Client: The target is a phage protein, with this sequence: MELHELVIEMKLLERRLTLYEEKYGILSEDFYEALMAGKLSRFDEYDETRTDFTRWKGIYETWKRRKKEYDQKLKQQEITEVLRFQPAY

The starting design is a 93-residue minibinder: SRAELIAEAKAELEEFEREALERFKDTPFATNLVALVQLAISYVELLDENPEADPVVINRVLSDDDDSPEAIEFKRELLEKLRRDVERIRAAQ

In silico complex, binder last:
């Protein structure tokens, strides 16, 4: 996968993350830490949060995998060689 | 109308999401499949804002290689549905 394709995908995932962060008032990293620590189990009782937290967890985990791929690809390349820019000259 | 086609595409994706949650609820890849559907919804919403939005997400559906044959088939179904919806939305402009 090309680096710019990872950026586009990550930004699309971030659009979904932003929806949940704004809805629930917590950043995704803090949500995920609390979820994996088992601190949010009482919210399983509600259909809305059960569904939303499943979505949020999956989106954040996918975003983290793509971030890792991005970091690895960037380490293998010089940033001056991968920037999408063409001078007018 | 284009707005109706976008609303239909999102509704189909939400149904796909419900199916993923039911079919794969006891599996380790259910949340990944839900995330892919959410990514598709995000792309359809971007098409509403910008009809020329880069279709790169369509190529991503089969990129992960840790899945069962059932999950791979679900991803293929998602890809085909998304391609058809995008074609209809773009043609309706």

Where do they meet?

Consultant: On a helical face of the target. Its Ile8, Leu12, Leu13 and Ile59 offer nonpolar surface, among charged residues including Glu9, Arg15, Arg16, Arg55, Arg65 and Arg66. The binder lies against it with helix 2, flanked by contacts from helices 1 and 3. All the structures and binding changes here are computational predictions, not observations. We compare each mutant with the working design, the best one up to that point.

Client: What happens with Q38F and Y43F together, in helix 2?

Consultant: The mutant ranks far worse, with no reliable placement on the target. The binder's Gln38 originally hydrogen-bonds to the target's Arg16 and rests against Arg55 and Ile59, while Tyr43 only grazes Leu12. Phenylalanine cannot make that hydrogen bond, which may matter, but the two edits are not separated.

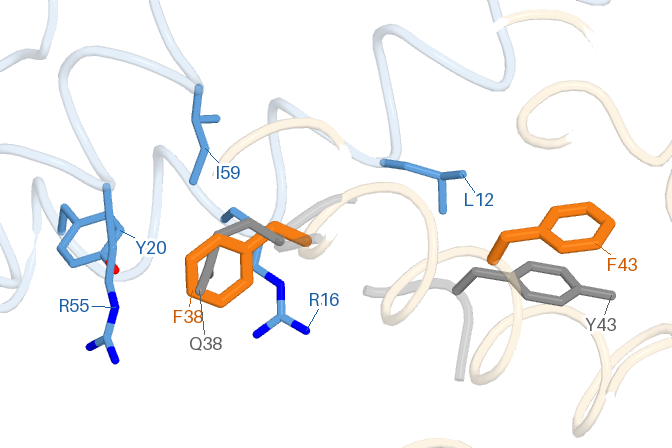
Q38F and Y43F near target Leu12, Arg16, Tyr20, Arg55 and Ile59, with old side chains gray, new ones orange and target residues blue. Only one of the repeated predictions is pictured each time, with dashes for its possible hydrogen bonds; the description keeps to bonds found in a majority of the models.

Client: And Q38Y with L46K?

Consultant: Predicted affinity falls sharply, again without a dependable pose. A bulky ring replaces the binder's Gln38, and a charge replaces Leu46, which lay against the target's nonpolar Leu12. Either could be disruptive.

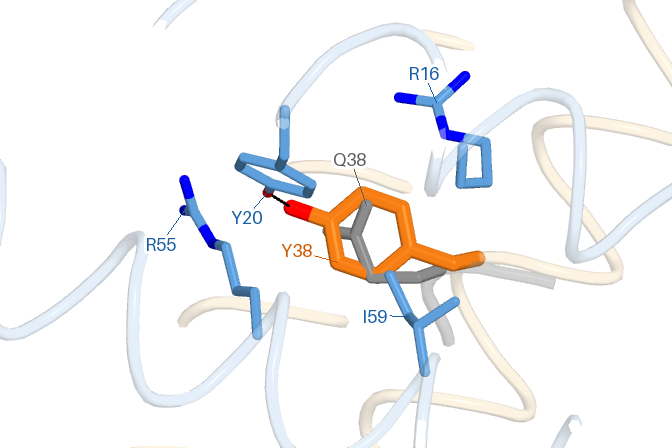
Q38Y with target Arg16, Tyr20, Arg55 and Ile59.

Client: What about V56A, in helix 3?

Consultant: It is computed to be unfavorable. The binder's Val56 touches the target's Glu5 and Ile8, whereas alanine reaches only Glu5. Gln38 picks up packing against the target's Arg16, but the lost nonpolar contact with Ile8 seems to count for more.

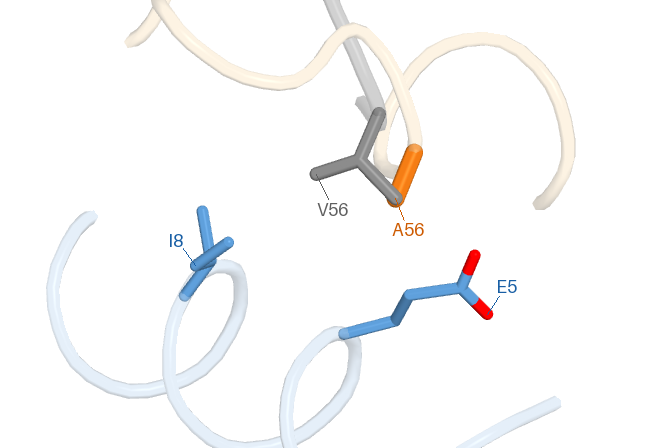
V56A beside target Glu5 and Ile8.

Client: How does S42M do, in the middle of helix 2?

Consultant: It comes out behind in the prediction. The binder's Ser42 sits against the target's Leu12 and Arg16 and hydrogen-bonds to the Leu12 backbone. Methionine adds contact with Leu13 but gives up that bond. The binder's Leu39 also loses Glu9 and Leu12, and Asp54 loses Ile8, suggesting that the larger side chain shifts the fit.

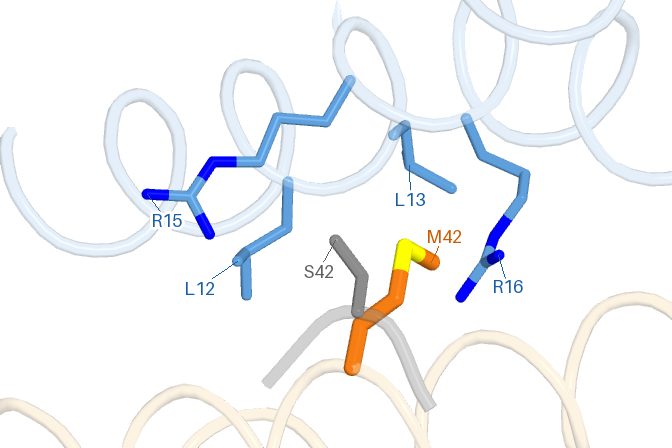
S42M among target Leu12, Leu13, Arg15 and Arg16.

Client: Suppose E17R is combined with E49K?

Consultant: The predicted effect is strongly negative, and no trustworthy pose emerges. The binder's Glu17, in helix 1, forms a salt bridge with the target's Arg55, and Glu49, in helix 2, forms one with Arg15. Both edits put positive charge where an arginine would repel it, though their shares are unknown.

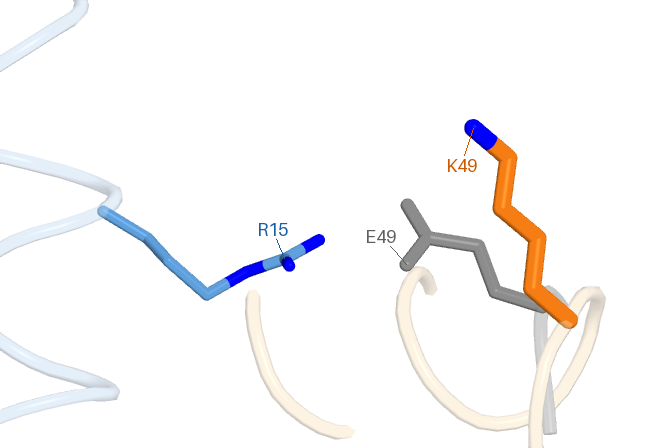
E49K near target Arg15, with the mutant laid onto the earlier design's pose.

Client: What does S42Y do?

Consultant: It ranks worse. Tyrosine lies against the target's Leu12, Arg15 and Arg16, but the backbone hydrogen bond disappears, as does the bridge from the binder's Glu49 to Arg15. Together with methionine, this suggests that the spot suits a small side chain able to bond to the backbone.

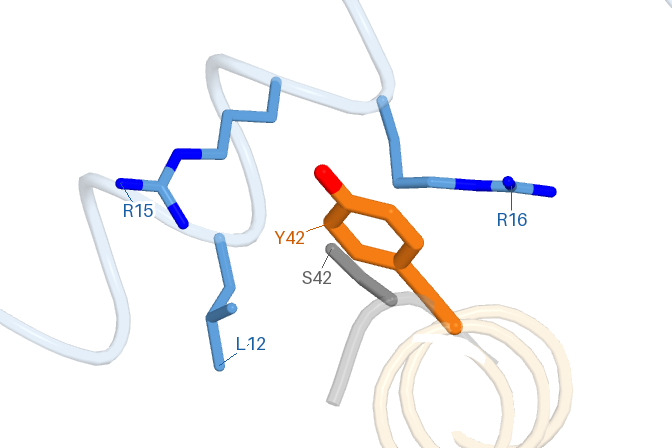
S42Y against target Leu12, Arg15 and Arg16.

Client: And Q38D alone?

Consultant: Predicted affinity falls. Aspartate turns the hydrogen bond with the target's Arg16 into a salt bridge and keeps Ile59, but no longer reaches Arg55. Despite some gains elsewhere, the binder's Ala35 loses Gly58 and Ile59, and Asp64 loses its bridge to Arg66. Glutamine's reach and neutral amide may fit better than a short acid.

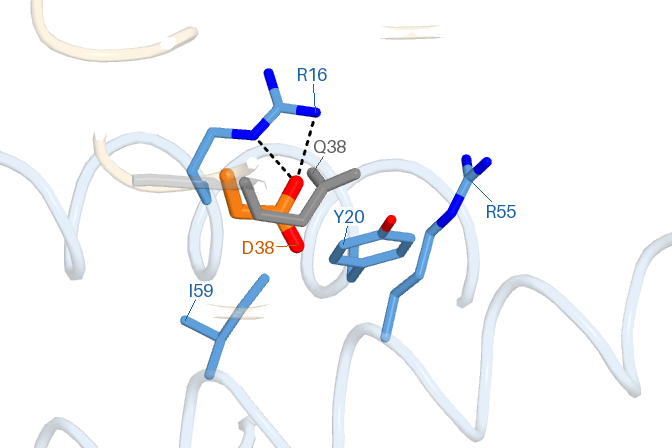
Q38D with target Arg16, Tyr20, Arg55 and Ile59.

Client: What of D54N, in the loop before helix 3, with V57A?

Consultant: The pair is computed to be unfavorable. The binder's Asp54 touches the target's Ile8, while asparagine makes no lasting contact. Val57 touches the target's Leu12, while alanine meets Glu9 instead. The binder's Val56 also slips off Ile8. Thinner coverage of this nonpolar patch is a plausible cause, though neither edit is isolated.

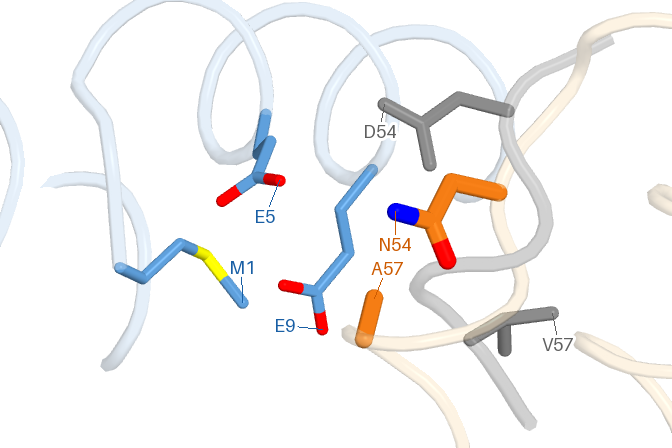
V57A and D54N near target Met1, Glu5 and Glu9, with the old binder laid onto the new pose.

Client: How about Y43D with E49K?

Consultant: That mutant comes out far behind in the prediction. The binder's Asp43 skims the target's Leu12, as tyrosine did, and Lys49 loses the Arg15 bridge. In the center, the binder's Gln38 loses its hydrogen bond to Arg16, and Ser42 bonds to Arg16 instead of the Leu12 backbone. Either new charge could be unsettling the interface.

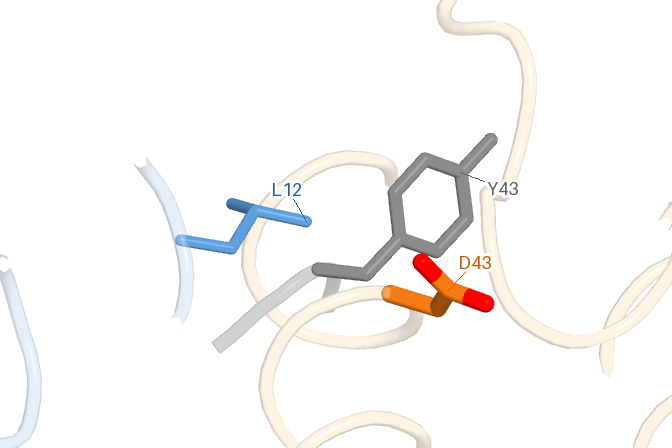
Y43D beside target Leu12.

Client: What about E49D by itself?

Consultant: The ranking is essentially unchanged, so Glu49 stays. The shorter aspartate has no persistent target contact, which makes the bridge to the target's Arg15 look dispensable. Losing that bridge alone therefore probably doesn't explain the mutants containing E49K.

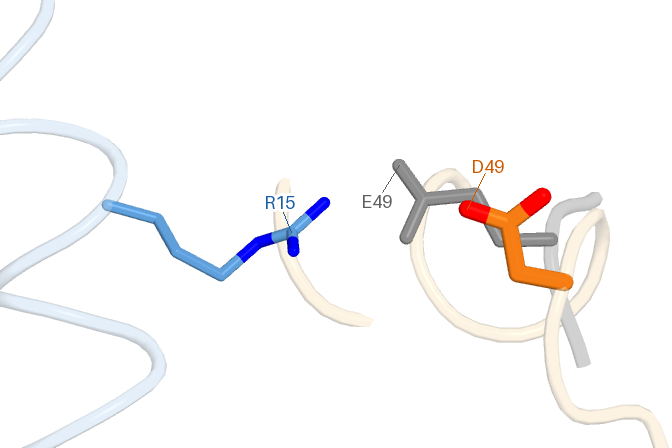
E49D near target Arg15.

Client: And L46V, in helix 2?

Consultant: Predicted affinity rises, and L46V enters the working design. Leucine touches the target's Leu12, while valine touches both Leu12 and Arg15, although the binder's Ala35 loses Ile59. The more compact side chain may let this end of the helix settle more comfortably.

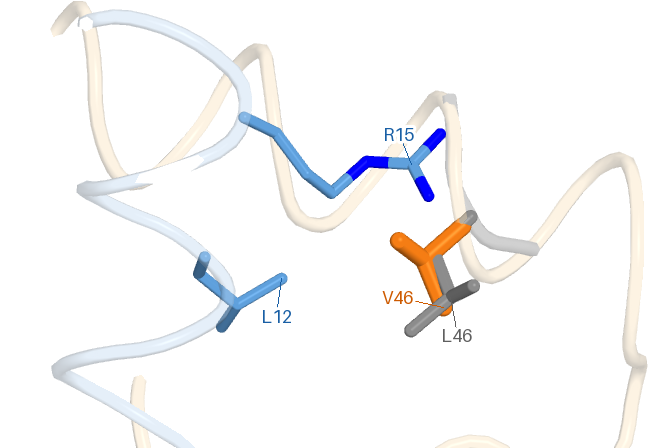
L46V against target Leu12 and Arg15.

Client: What does T31S do, early in helix 2?

Consultant: Its predicted effect is negative. The binder's Thr31 rests on the target's Lys57, whereas serine only brushes Thr54, Lys57, Gly58 and Glu61. Other contacts shuffle, with the binder's Gln38 trading packing on Arg55 for Arg16. Threonine's methyl group probably provides a firmer seat.

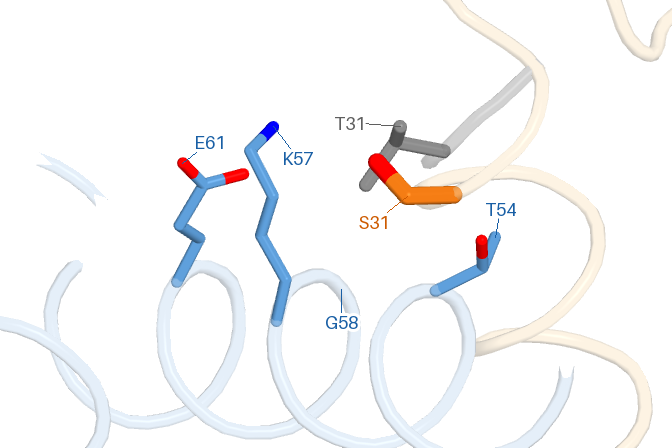
T31S near target Thr54, Lys57, Gly58 and Glu61.

Client: What about E17D together with D48E?

Consultant: The pair comes out ahead in the prediction, and both join L46V in the working design. Asp17 keeps glutamate's packing and salt bridge with the target's Arg55. Binder position 48, in helix 2, has no sustained target contact either way. Elsewhere, the binder's Leu21 gains the target's Thr51 and Thr54, and Ile41 gains Arg16. The shorter acid might draw helix 1 closer, but the credit cannot be assigned to one edit.

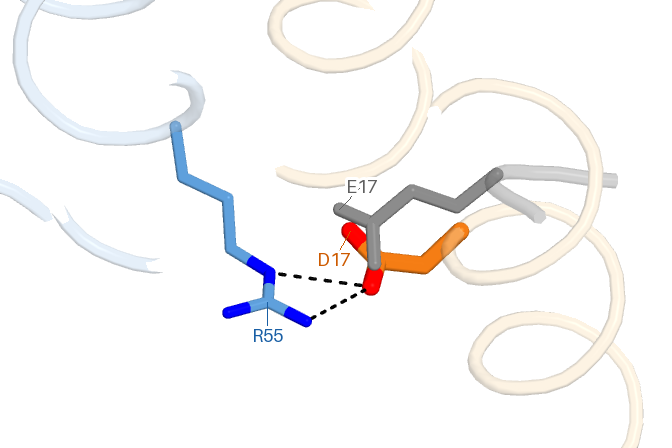
E17D beside target Arg55.

Client: How does E45K fare?

Consultant: It is computed to be highly unfavorable, leaving no credible bound arrangement. In the working design, Glu45 of helix 2 bridges to the target's Arg15 and Arg16. Lysine would replace that attraction with repulsion, and this time no second edit clouds the reading.

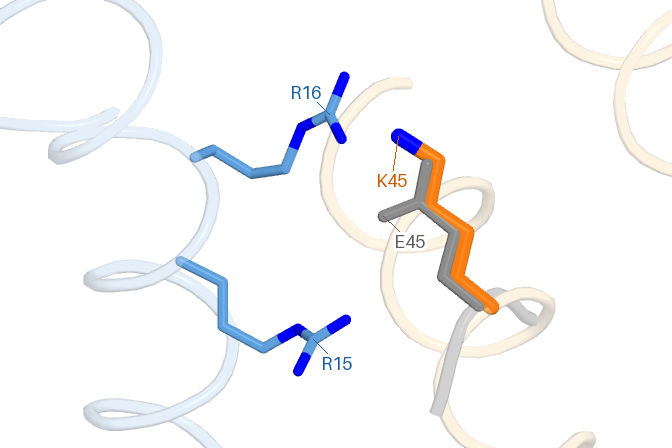
E45K near target Arg15 and Arg16, with the mutant laid onto the earlier design's pose.

Client: And V34T, also in helix 2?

Consultant: Predicted affinity holds about level, and the edit is not kept. Threonine resembles valine in shape and likewise lies against the target's Arg55. The binder's Gln38 switches its hydrogen bond from Arg16 to the target's Tyr20, and Asn32 loses its bond to Arg65, so those particular pairings appear negotiable.

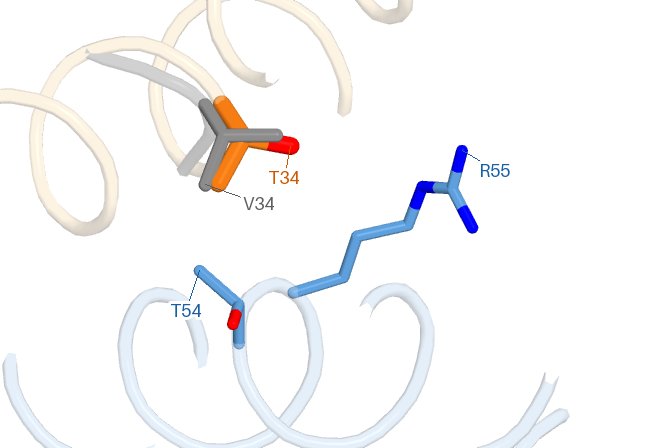
V34T with target Thr54 and Arg55.

Client: What happens with V46H?

Consultant: It ranks about the same, so valine remains. Histidine keeps the target's Leu12 but drops Arg15, and the binder's Asp54 loses Ile8. Since a larger residue without the Arg15 contact does as well, neither compactness nor that contact fully explains valine's advantage over leucine.

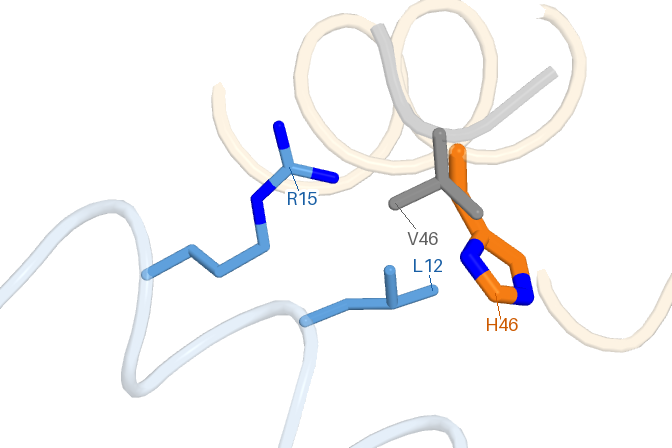
V46H near target Leu12 and Arg15.

Client: What about Y43L?

Consultant: The predicted effect is neutral, and Tyr43 stays. In the working design, tyrosine leans on the target's Leu12. Leucine only grazes it, but the binder's Val57 gains contact there, perhaps compensating. An aromatic ring does not seem necessary.

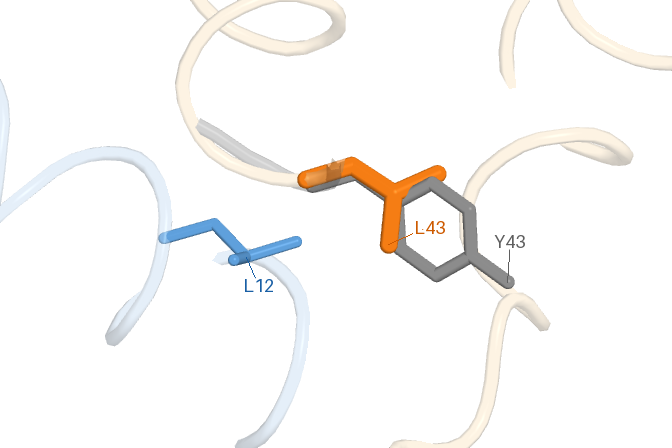
Y43L beside target Leu12.

Client: And R60V, in helix 3?

Consultant: It comes out about even in the prediction and is not adopted. The binder's Arg60 bridges to the target's Glu9 and Glu69, but also sits against the like-charged Arg66. Valine makes no regular target contact, while the binder's Asp54 gains a bridge to the target's Arg84. The lost attractions may be offset by that gain and by relief from repulsion.

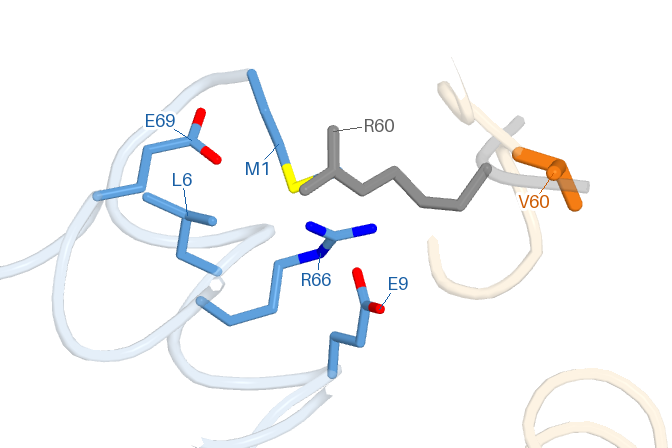
R60V with target Met1, Leu6, Glu9, Arg66 and Glu69.

Client: What does L21V do, in helix 1?

Consultant: It ranks worse. The binder's Leu21 spans the target's Thr51 and Thr54, whereas valine keeps Thr51 and meets Arg55 instead of Thr54. Leucine's extra length probably covers the threonines better.

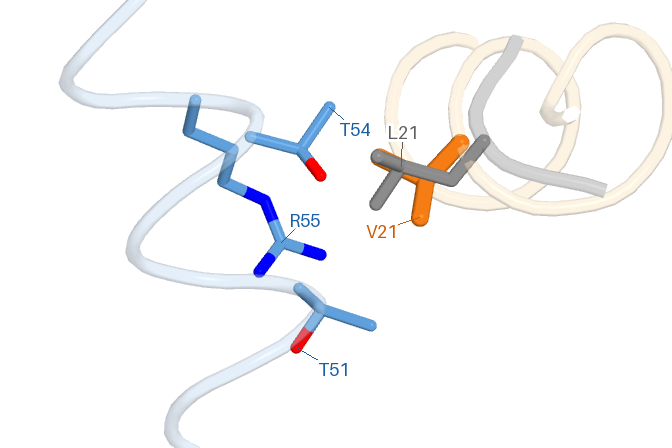
L21V near target Thr51, Thr54 and Arg55.

Client: Which design is best overall?

Consultant: The one carrying E17D, L46V and D48E. It ranks far better than the start, and its interface is predicted with confidence. Its sequence is: SRAELIAEAKAELEEFDREALERFKDTPFATNLVALVQLAISYVEVLEENPEADPVVINRVLSDDDDSPEAIEFKRELLEKLRRDVERIRAAQ

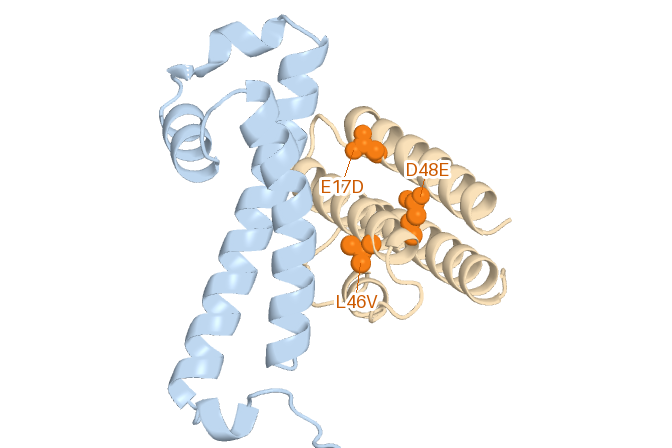
The whole final complex, with the target pale blue, the binder pale orange and the side chains that differ from the start as orange spheres.

Client: So what does this target want from a binder?

Consultant: The predictions favor acids facing its arginines, most clearly the binder's Glu45 between Arg15 and Arg16, with Asp17 beside Arg55. In the center they favor a small, hydrogen-bonding Ser42 at the target's Leu12 backbone, and Gln38 reaching between Arg16 and Ile59.

Around these, they favor close packing: the binder's Val56 on the target's Ile8, Leu21 on Thr51 and Thr54, and threonine over serine at 31. The binder's Leu39 covers Leu12 and Leu13, though no mutant tests it. At 46, valine and histidine both suit the spot beside Leu12. Binder positions 34, 43, 49 and 60 each tolerate a substitution, so not every modelled salt bridge adds predicted affinity.

The predictions argue against positive charge facing the target's Arg15 and Arg16, bulk at binder position 42, aspartate at 38, and trimming the side chains at 21, 31 or 56. Aromatics at 38 and charge reversals at 17 or 49 are also suspect, though they appear only alongside other edits.